# A nanobody against the strands of myxoma virus M156R

An isoleucine, greasy and branched, lay on a strand of the myxoma virus protein M156R, in a site that also offered valines, a tyrosine and several charged side chains. That mixed surface was the target for a nanobody, which was mutated step by step, each mutant being made from and compared with the best so far, the working design.

The target's sequence: MTVIKPSSRPRPRKNKNIKVNTYRTSAMDLSPGSVHEGIVYFKDGIFKVRLLGYEGHECILLDYLNYRQDTLDRLKERLVGRVIKTRVVRADGLYVDLRRFF

The starting nanobody: QVQLVESGGGLVQAGGSLRLSCAASGSTSGINVMGWYRQAPGKQRDFLAVILKDGLTRYADSVKGRFTISRDNAKNTAYLQMNSLKVEDTAVYYCAAFDKRSSDGWYWGQGTQVTVSS

Co-folded model of the target and the binder:
Amino acid sequence: MTVIKPSSRPRPRKNKNIKVNTYRTSAMDLSPGSVHEGIVYFKDGIFKVRLLGYEGHECILLDYLNYRQDTLDRLKERLVGRVIKTRVVRADGLYVDLRRFF
Amino acid sequence: QVQLVESGGGLVQAGGSLRLSCAASGSTSGINVMGWYRQAPGKQRDFLAVILKDGLTRYADSVKGRFTISRDNAKNTAYLQMNSLKVEDTAVYYCAAFDKRSSDGWYWGQGTQVTVSS
């Protein structure tokens, strides 16, 4: 099992070729610092969020990127399916990086 | 595998009310979230409401106060009560569900038409 440090992110490279046919068109709604609620899910080895009202965006939850698989499995049982508040760290087209907002 | 079947759509006059139902069948024990979306002709699919198994709800601002989501966990069924309907509510209404035991277990129904006439 490879342990990944916080400075070594396993996130896939962003792909800007994804079509934008299912999301709101206002870029100001997802600007850095804005707060949005969404449902946590786990896909492609990382936690993601389906933002309510912005379901067409690919949203990665940055808080949990650098954990071992056994820790991720325990976190999945606690987090998957929950509604959480998030703050936008950065948005680039359909790709959004989020942190939990408490 | 989960299947979602919406019912209760139809034609209604503005100011009226309509109640939609979404029945989930199949391997439903992992369904944690059920929700409603809609899509009007030529427009993007809009979020309306979600309800979690524990009863927590969230609504789009555009329907707060007019629409109420509820669910019957024993029947694996979600409901959308729509009051004070407007012509702008005309759309195909879709049920969605999330199975928390699946890594990408979002499911969609085929939709039910709601038409609001003035």

Every structure and every verdict on binding here came from computation, not experiment. Residues were numbered sequentially along each chain, without an antibody numbering scheme.

The isoleucine was target Ile39, and at the start it was covered by the binder's Val33 and Trp106, from the loops CDR1 and CDR3. The binder's CDR2 lay over target Glu37, Leu52 and Val83, while its framework reached target Tyr23 and Glu55. Both chains happened to have a leucine at position 52.

## CDR2 and the middle of CDR3

The first mutant, R58L in CDR2, ranked far worse than the starting design. Binder Arg58 had formed a salt bridge with target Glu37 while resting against target Leu52. Leucine offered hydrocarbon but no charge, and the mutant could not be placed on the target reliably. The missing charge pair was a likely cause.

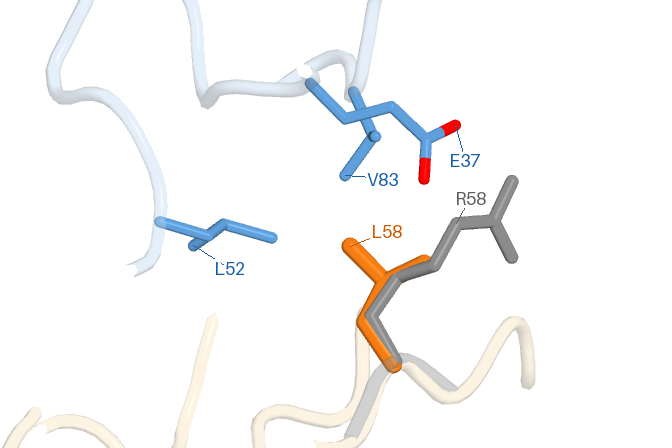
R58L laid onto the earlier pose near target Glu37, Leu52 and Val83, with the old side chain gray, the new one orange and target residues blue. In every panel, a dashed line is a polar contact in that particular model; the discussion ignores those that don't recur across predictions.

S103G, in CDR3, was computed to be favorable. Binder Ser103 had only grazed target Tyr41, Phe42 and Lys43, whereas glycine made a hydrogen bond from its own backbone to that of Phe42. Glycine's extra conformational freedom probably let the loop settle against the strand in this pose. This mutant became the working design.

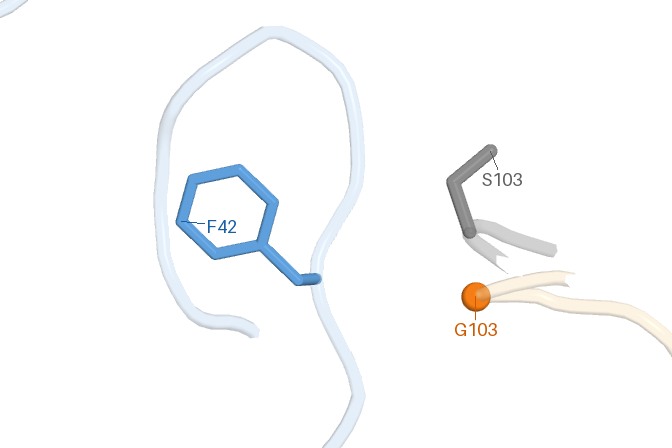
S103G beside target Phe42.

At the same position, G103L underperformed in silico. Leucine hardly reached target Phe42, and the backbone hydrogen bond disappeared. Farther away, binder Phe47 gained contact with target Glu55, but binder Gln44 and Arg45 lost interactions with the target stretch from Thr22 to Arg24. In this pose the side chain seemed to cost more than it added, and glycine stayed.

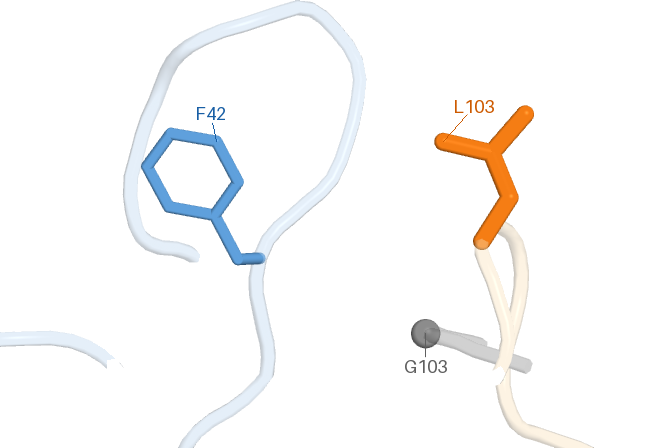
G103L next to target Phe42.

Back in CDR2, L52Y was predicted to weaken binding greatly. The binder's Leu52 had leaned on target Val83, a simple pairing of aliphatic side chains. With tyrosine, no dependable model of the complex emerged. The ring may have been too large for the space, although there were no new contacts to confirm that.

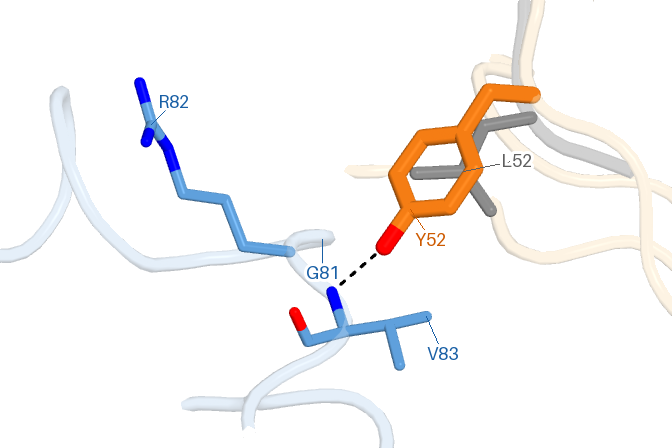
L52Y with target Gly81, Arg82 and Val83.

The double mutant V50T+R58L ranked far below the working design. Binder Val50 and Arg58 had both touched target Leu52, so the pair put a hydroxyl into a hydrophobic contact and also removed the salt bridge to target Glu37. The mutant's placement was uncertain. Since R58L had already fared badly alone, little could be learned about threonine.

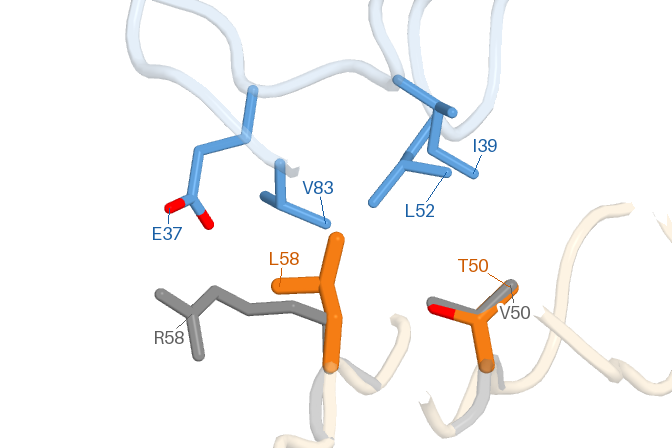
V50T+R58L laid onto the earlier pose, with target Glu37, Ile39, Leu52 and Val83.

L52S was expected to be a much weaker binder. The small, polar serine gave up the contact with target Val83 and found no lasting replacement. Binder Gly103 also lost its hydrogen bond to target Phe42, though binder Phe98 picked up target Ile39. Taken with the tyrosine result, this suggested that position 52 preferred a moderately sized aliphatic group.

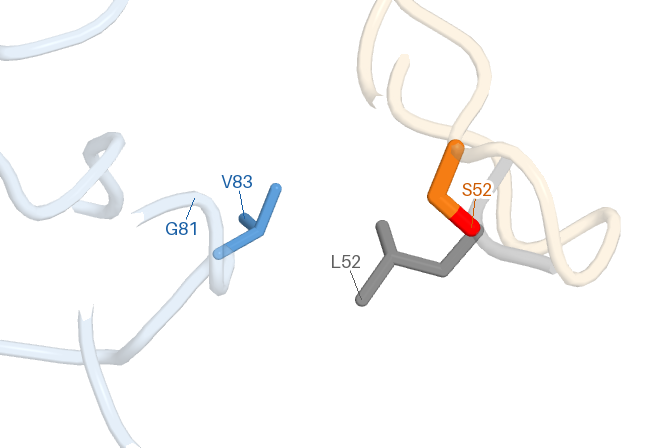
L52S near target Gly81 and Val83.

## The contacts at target Gly81 and Glu37

N32D+R58G+F98P, with one mutation in each CDR, was computed to be highly unfavorable. Binder Asn32 had hydrogen-bonded to the backbone of target Gly81, Arg58 had paired with target Glu37, and Phe98 had covered target Tyr41, Val80 and Gly81. The mutant exchanged an amide for an acid, removed a positive charge and constrained the CDR3 backbone. It yielded no trustworthy pose, and the blame could not be divided.

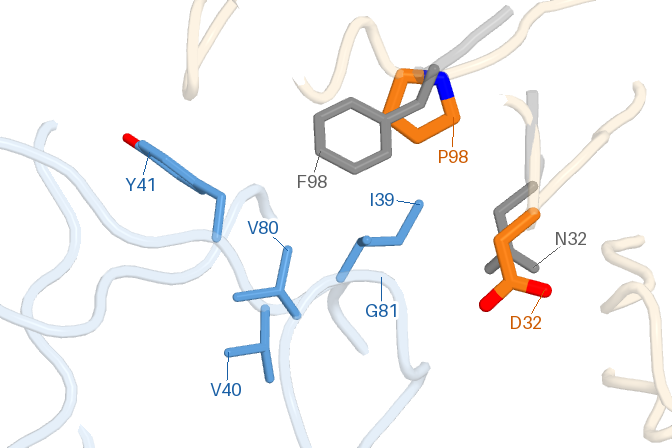
N32D and F98P from the triple mutant, with target Ile39, Tyr41, Val80 and Gly81.

R58H underperformed by a wide margin in silico. Histidine still hydrogen-bonded to target Glu37 and touched target Val83, but it lacked arginine's salt bridge and its contact with target Leu52. Among other changes, binder Gly103 lost its bond to target Phe42. A shorter, mostly neutral side chain was apparently a poor substitute for a long, charged one, even when it reached the same partner.

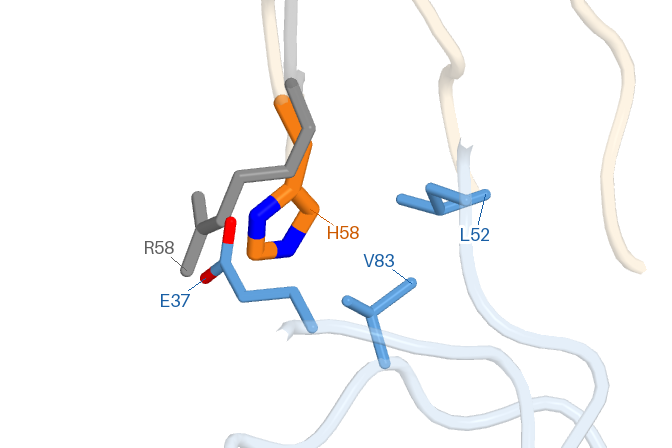
R58H among target Glu37, Leu52 and Val83.

In CDR1, N32T ranked worse. Where asparagine had bonded to the backbone of target Gly81, threonine only brushed that residue, perhaps because its hydroxyl had less reach than the amide. The bond from binder Gly103 to target Phe42 went too, as did the contact of binder Gln44 with target Arg24. The working design still carried S103G alone.

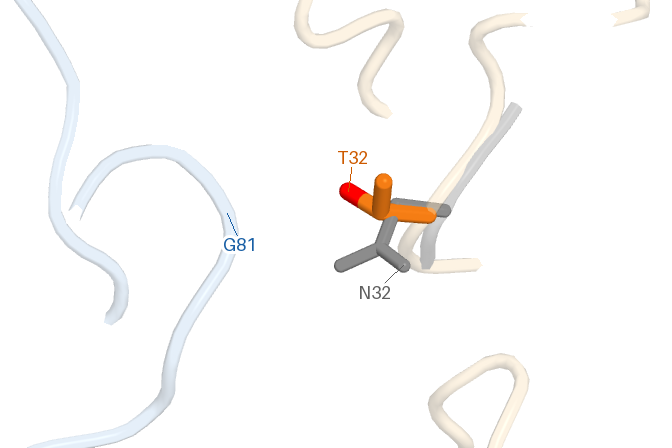
N32T beside target Gly81.

## The hydrophobic patch around target Ile39

F98L+W106F, both in CDR3, was predicted to strengthen binding. Binder Leu98 kept target Tyr41 and Val80 but let go of Gly81, while binder Phe106 retained the tryptophan's contacts with target Ile39 and Arg50 and added Tyr41.

The whole pose shifted. Binder Asn32 moved its hydrogen bond from the backbone of target Gly81 to that of Val80, and binder Tyr37 moved its own from target Glu55 to Arg50. Two smaller hydrophobic groups may have allowed a better seating, but neither mutation was tested alone. Both were carried forward.

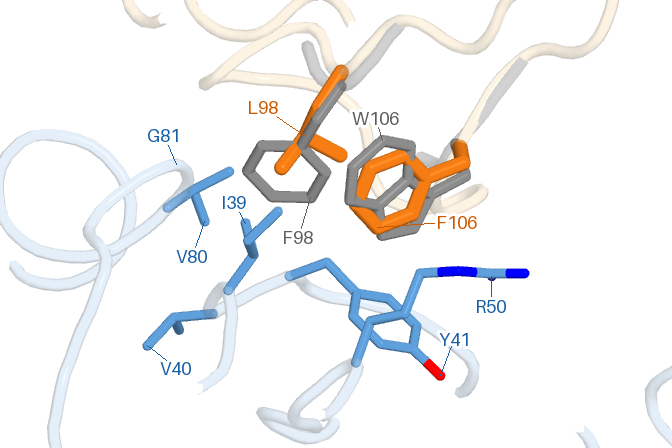
F98L+W106F, with the old binder laid onto the new pose, near target Ile39, Tyr41, Arg50 and Val80.

V33G+V50Y+L52V, spanning CDR1 and CDR2, outperformed that working design in silico. Binder Val50, which since the shift had touched target Ile39, became a tyrosine that spread across Ile39, Gly81 and Val83 and hydrogen-bonded to the Gly81 backbone. Binder Gly33 gave up the valine's contacts with target Ile39 and Gly81, and binder Val52 only skimmed target Val83 and Gly81.

Tyrosine thus took over surface that the other two had vacated, and their shrinking plausibly made room for it. Elsewhere, binder Tyr37, Leu56 and Leu98 gained packing, while binder Arg45 lost a salt bridge to target Glu55. The credit belonged to the combination, and all three mutations entered the working design.

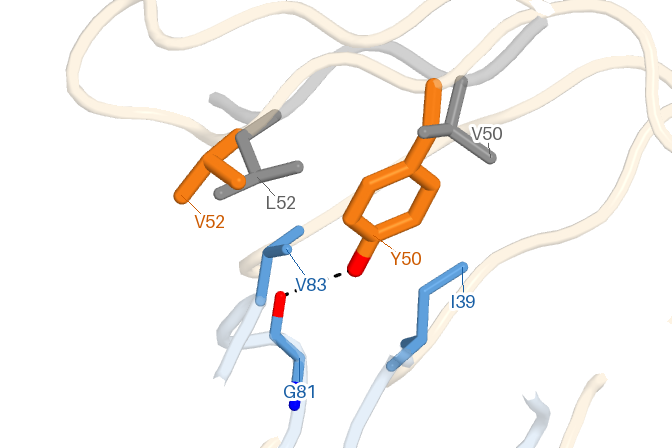
V50Y and L52V from the triple mutant, with target Ile39, Gly81 and Val83.

## CDR3 and the rim of the site

D104P was computed to be strongly unfavorable. Binder Asp104 had formed a salt bridge with target Lys43 in the starting design, but by now it made only glancing contact with Phe42 and Lys43. Even so, the proline mutant had no reliable placement. The contacts did not explain this; proline's ring may have distorted the loop.

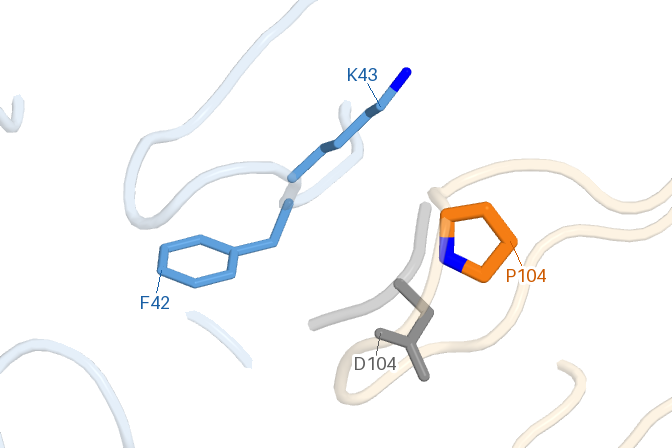
D104P near target Phe42 and Lys43.

With D104N, the ranking was essentially unchanged. Asparagine grazed target Phe42 and Lys43 just as aspartate had, although binder Tyr37 lost its hydrogen bond to target Arg50 and binder Leu98 its contact with target Ile39. The negative charge therefore looked dispensable, which supported a backbone explanation for proline. The working design kept Asp104.

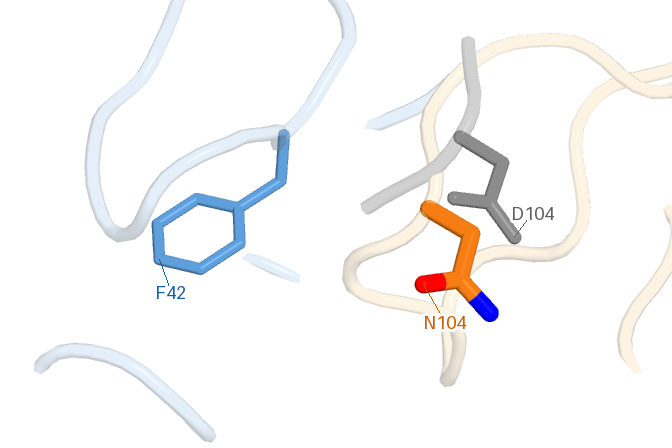
D104N beside target Phe42.

The CDR3 pair D99E+F106M was expected to bind far more weakly. Binder Asp99 had scarcely met target Val80, whereas Phe106 had sat against target Ile39, Tyr41 and Arg50. No convincing complex was modelled. Trading a flat ring for flexible methionine was the more obvious suspect, but an effect of the longer acid could not be excluded.

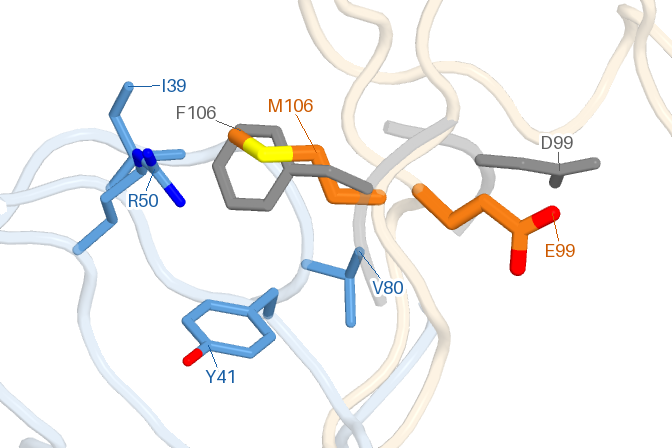
D99E+F106M laid onto the earlier pose, with target Ile39, Tyr41, Arg50 and Val80.

N32F, in CDR1, ranked far worse. Phenylalanine rested on target Gly81, but its side chain could not replace asparagine's hydrogen bond to the backbone of target Val80. The pose moved, and binder Tyr37 lost both its bond to target Arg50 and its packing against Glu55. Like threonine, it pointed to a need for a polar group able to reach the target's backbone.

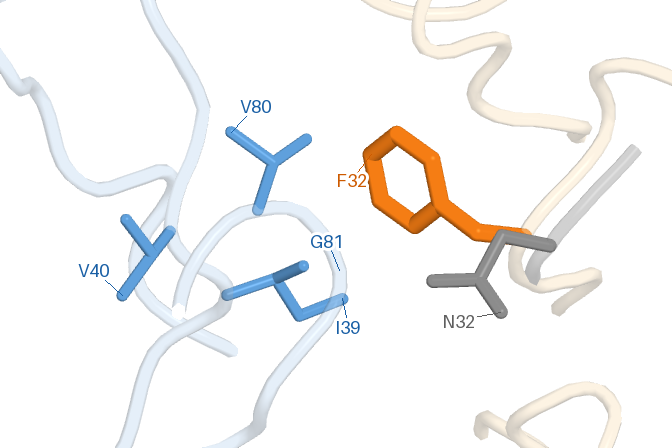
N32F, with the old binder laid onto the new pose, near target Ile39, Val40, Val80 and Gly81.

For R58L+D104E, the prediction was a large weakening of binding. Binder Leu58 preserved arginine's contacts with target Leu52 and Val83 but lost Glu37, and binder Leu98 slipped off target Ile39. Binder Glu104 stayed as marginal as the aspartate. Given the earlier mutants at position 58, the lost salt bridge was the likeliest cause, with hydrophobic contact alone seemingly insufficient.

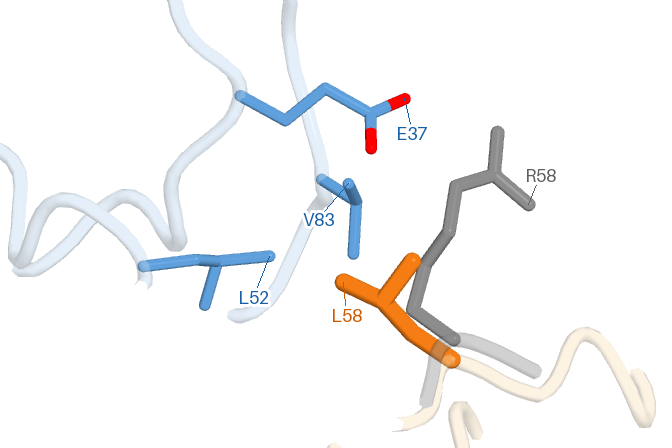
R58L from the double mutant, with target Glu37, Leu52 and Val83.

G103Q was computed to be about neutral and was not adopted. Glycine and glutamine alike made only faint contact with target Phe42, Lys43, Asp44 and Lys76. In this working design the backbone bond to Phe42 came from binder Gly105, which may explain why position 103 now accepted a side chain when leucine had earlier been costly.

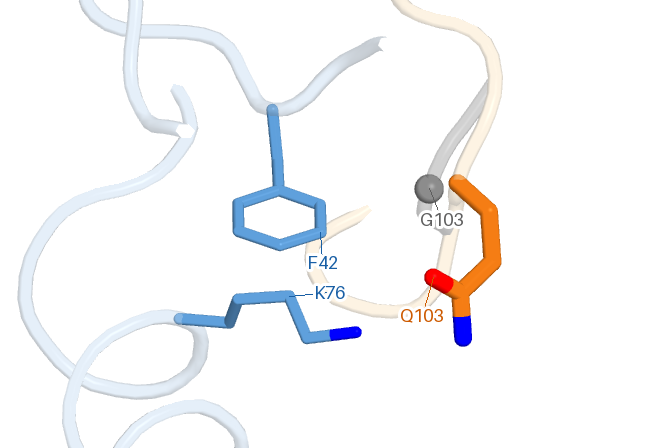
G103Q with target Phe42 and Lys76.

G103Y ranked about level with the working design. Unlike glycine, tyrosine lay against target Phe42 and hydrogen-bonded to target Asp73, and binder Ser102 gained a backbone hydrogen bond to target Lys76. Binder Tyr37, however, lost its bond to target Arg50. Gains and losses may have cancelled, and glycine was retained.

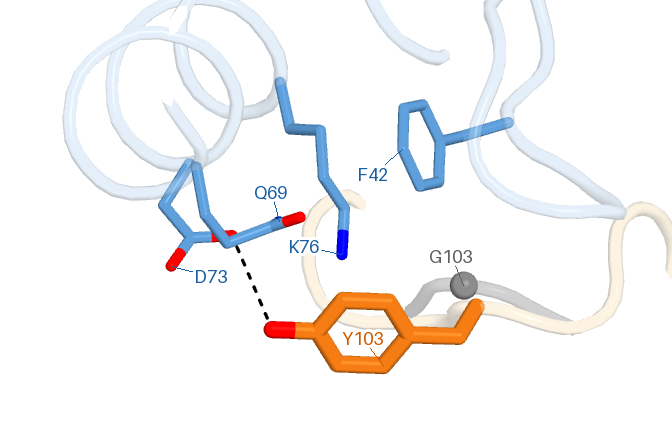
G103Y among target Phe42, Gln69, Asp73 and Lys76.

R101P, also in CDR3, underperformed severely in silico. Binder Arg101 had only skirted target Lys76 and Glu77, and proline made no consistent contact. Next door, however, binder Lys100 lost its packing and salt bridge with target Glu77, and the bond from binder Tyr37 to target Arg50 also vanished. Proline probably reshaped the loop and drew the lysine away.

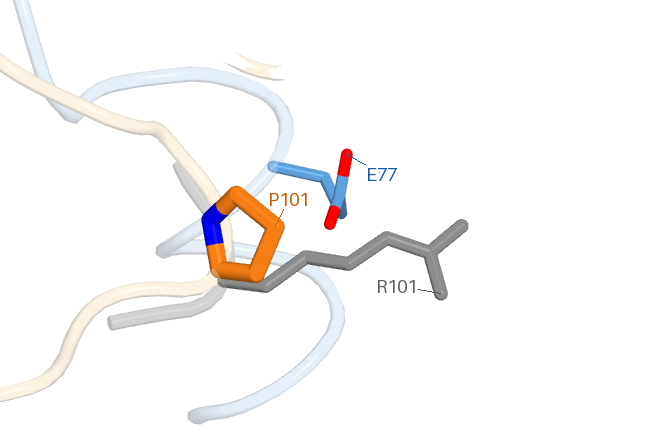
R101P near target Glu77.

## The interface as a whole

The best design overall was the one reached with V33G+V50Y+L52V, which also carried S103G and F98L+W106F. It ranked far better than the starting nanobody, and its interface was predicted with confidence.

Its sequence: QVQLVESGGGLVQAGGSLRLSCAASGSTSGINGMGWYRQAPGKQRDFLAYIVKDGLTRYADSVKGRFTISRDNAKNTAYLQMNSLKVEDTAVYYCAALDKRSGDGFYWGQGTQVTVSS

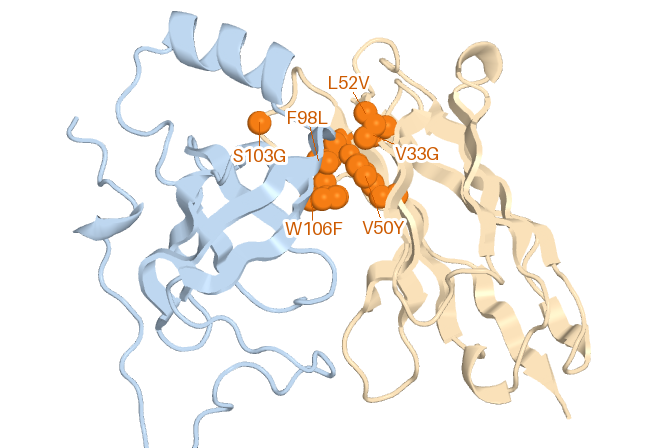
The whole final complex, with the target pale blue, the binder pale orange and the side chains that differ from the start as orange spheres.

The predictions favored hydrophobic cover over target Ile39, Tyr41, Val80 and Val83. On the binder, that meant leucine at 98 together with phenylalanine at 106, and a tyrosine at 50, bonded to the backbone of target Gly81 and accompanied by the smaller Gly33 and Val52. Binder Phe47 and Leu56 extended the cover on target Leu52 and Val83, respectively.

Around that patch, they favored well-matched polar partners. The best supported was the binder's long, positive Arg58 against target Glu37, followed by the amide of binder Asn32 against the backbone of target Val80. The final model also paired binder Lys100 with target Glu77, binder Tyr37 with target Arg50, and the backbone of binder Gly105 with that of target Phe42, though none of those three was mutated directly.

The predictions argued against replacing binder Arg58 or Asn32, against serine or tyrosine at 52 in the setting where they were tried, and against proline at 101 or 104, even though those positions hardly touched the target. In the final pose they tolerated glutamine or tyrosine at 103 and asparagine at 104, suggesting that this stretch of CDR3 mattered more for its backbone shape than for its side chains.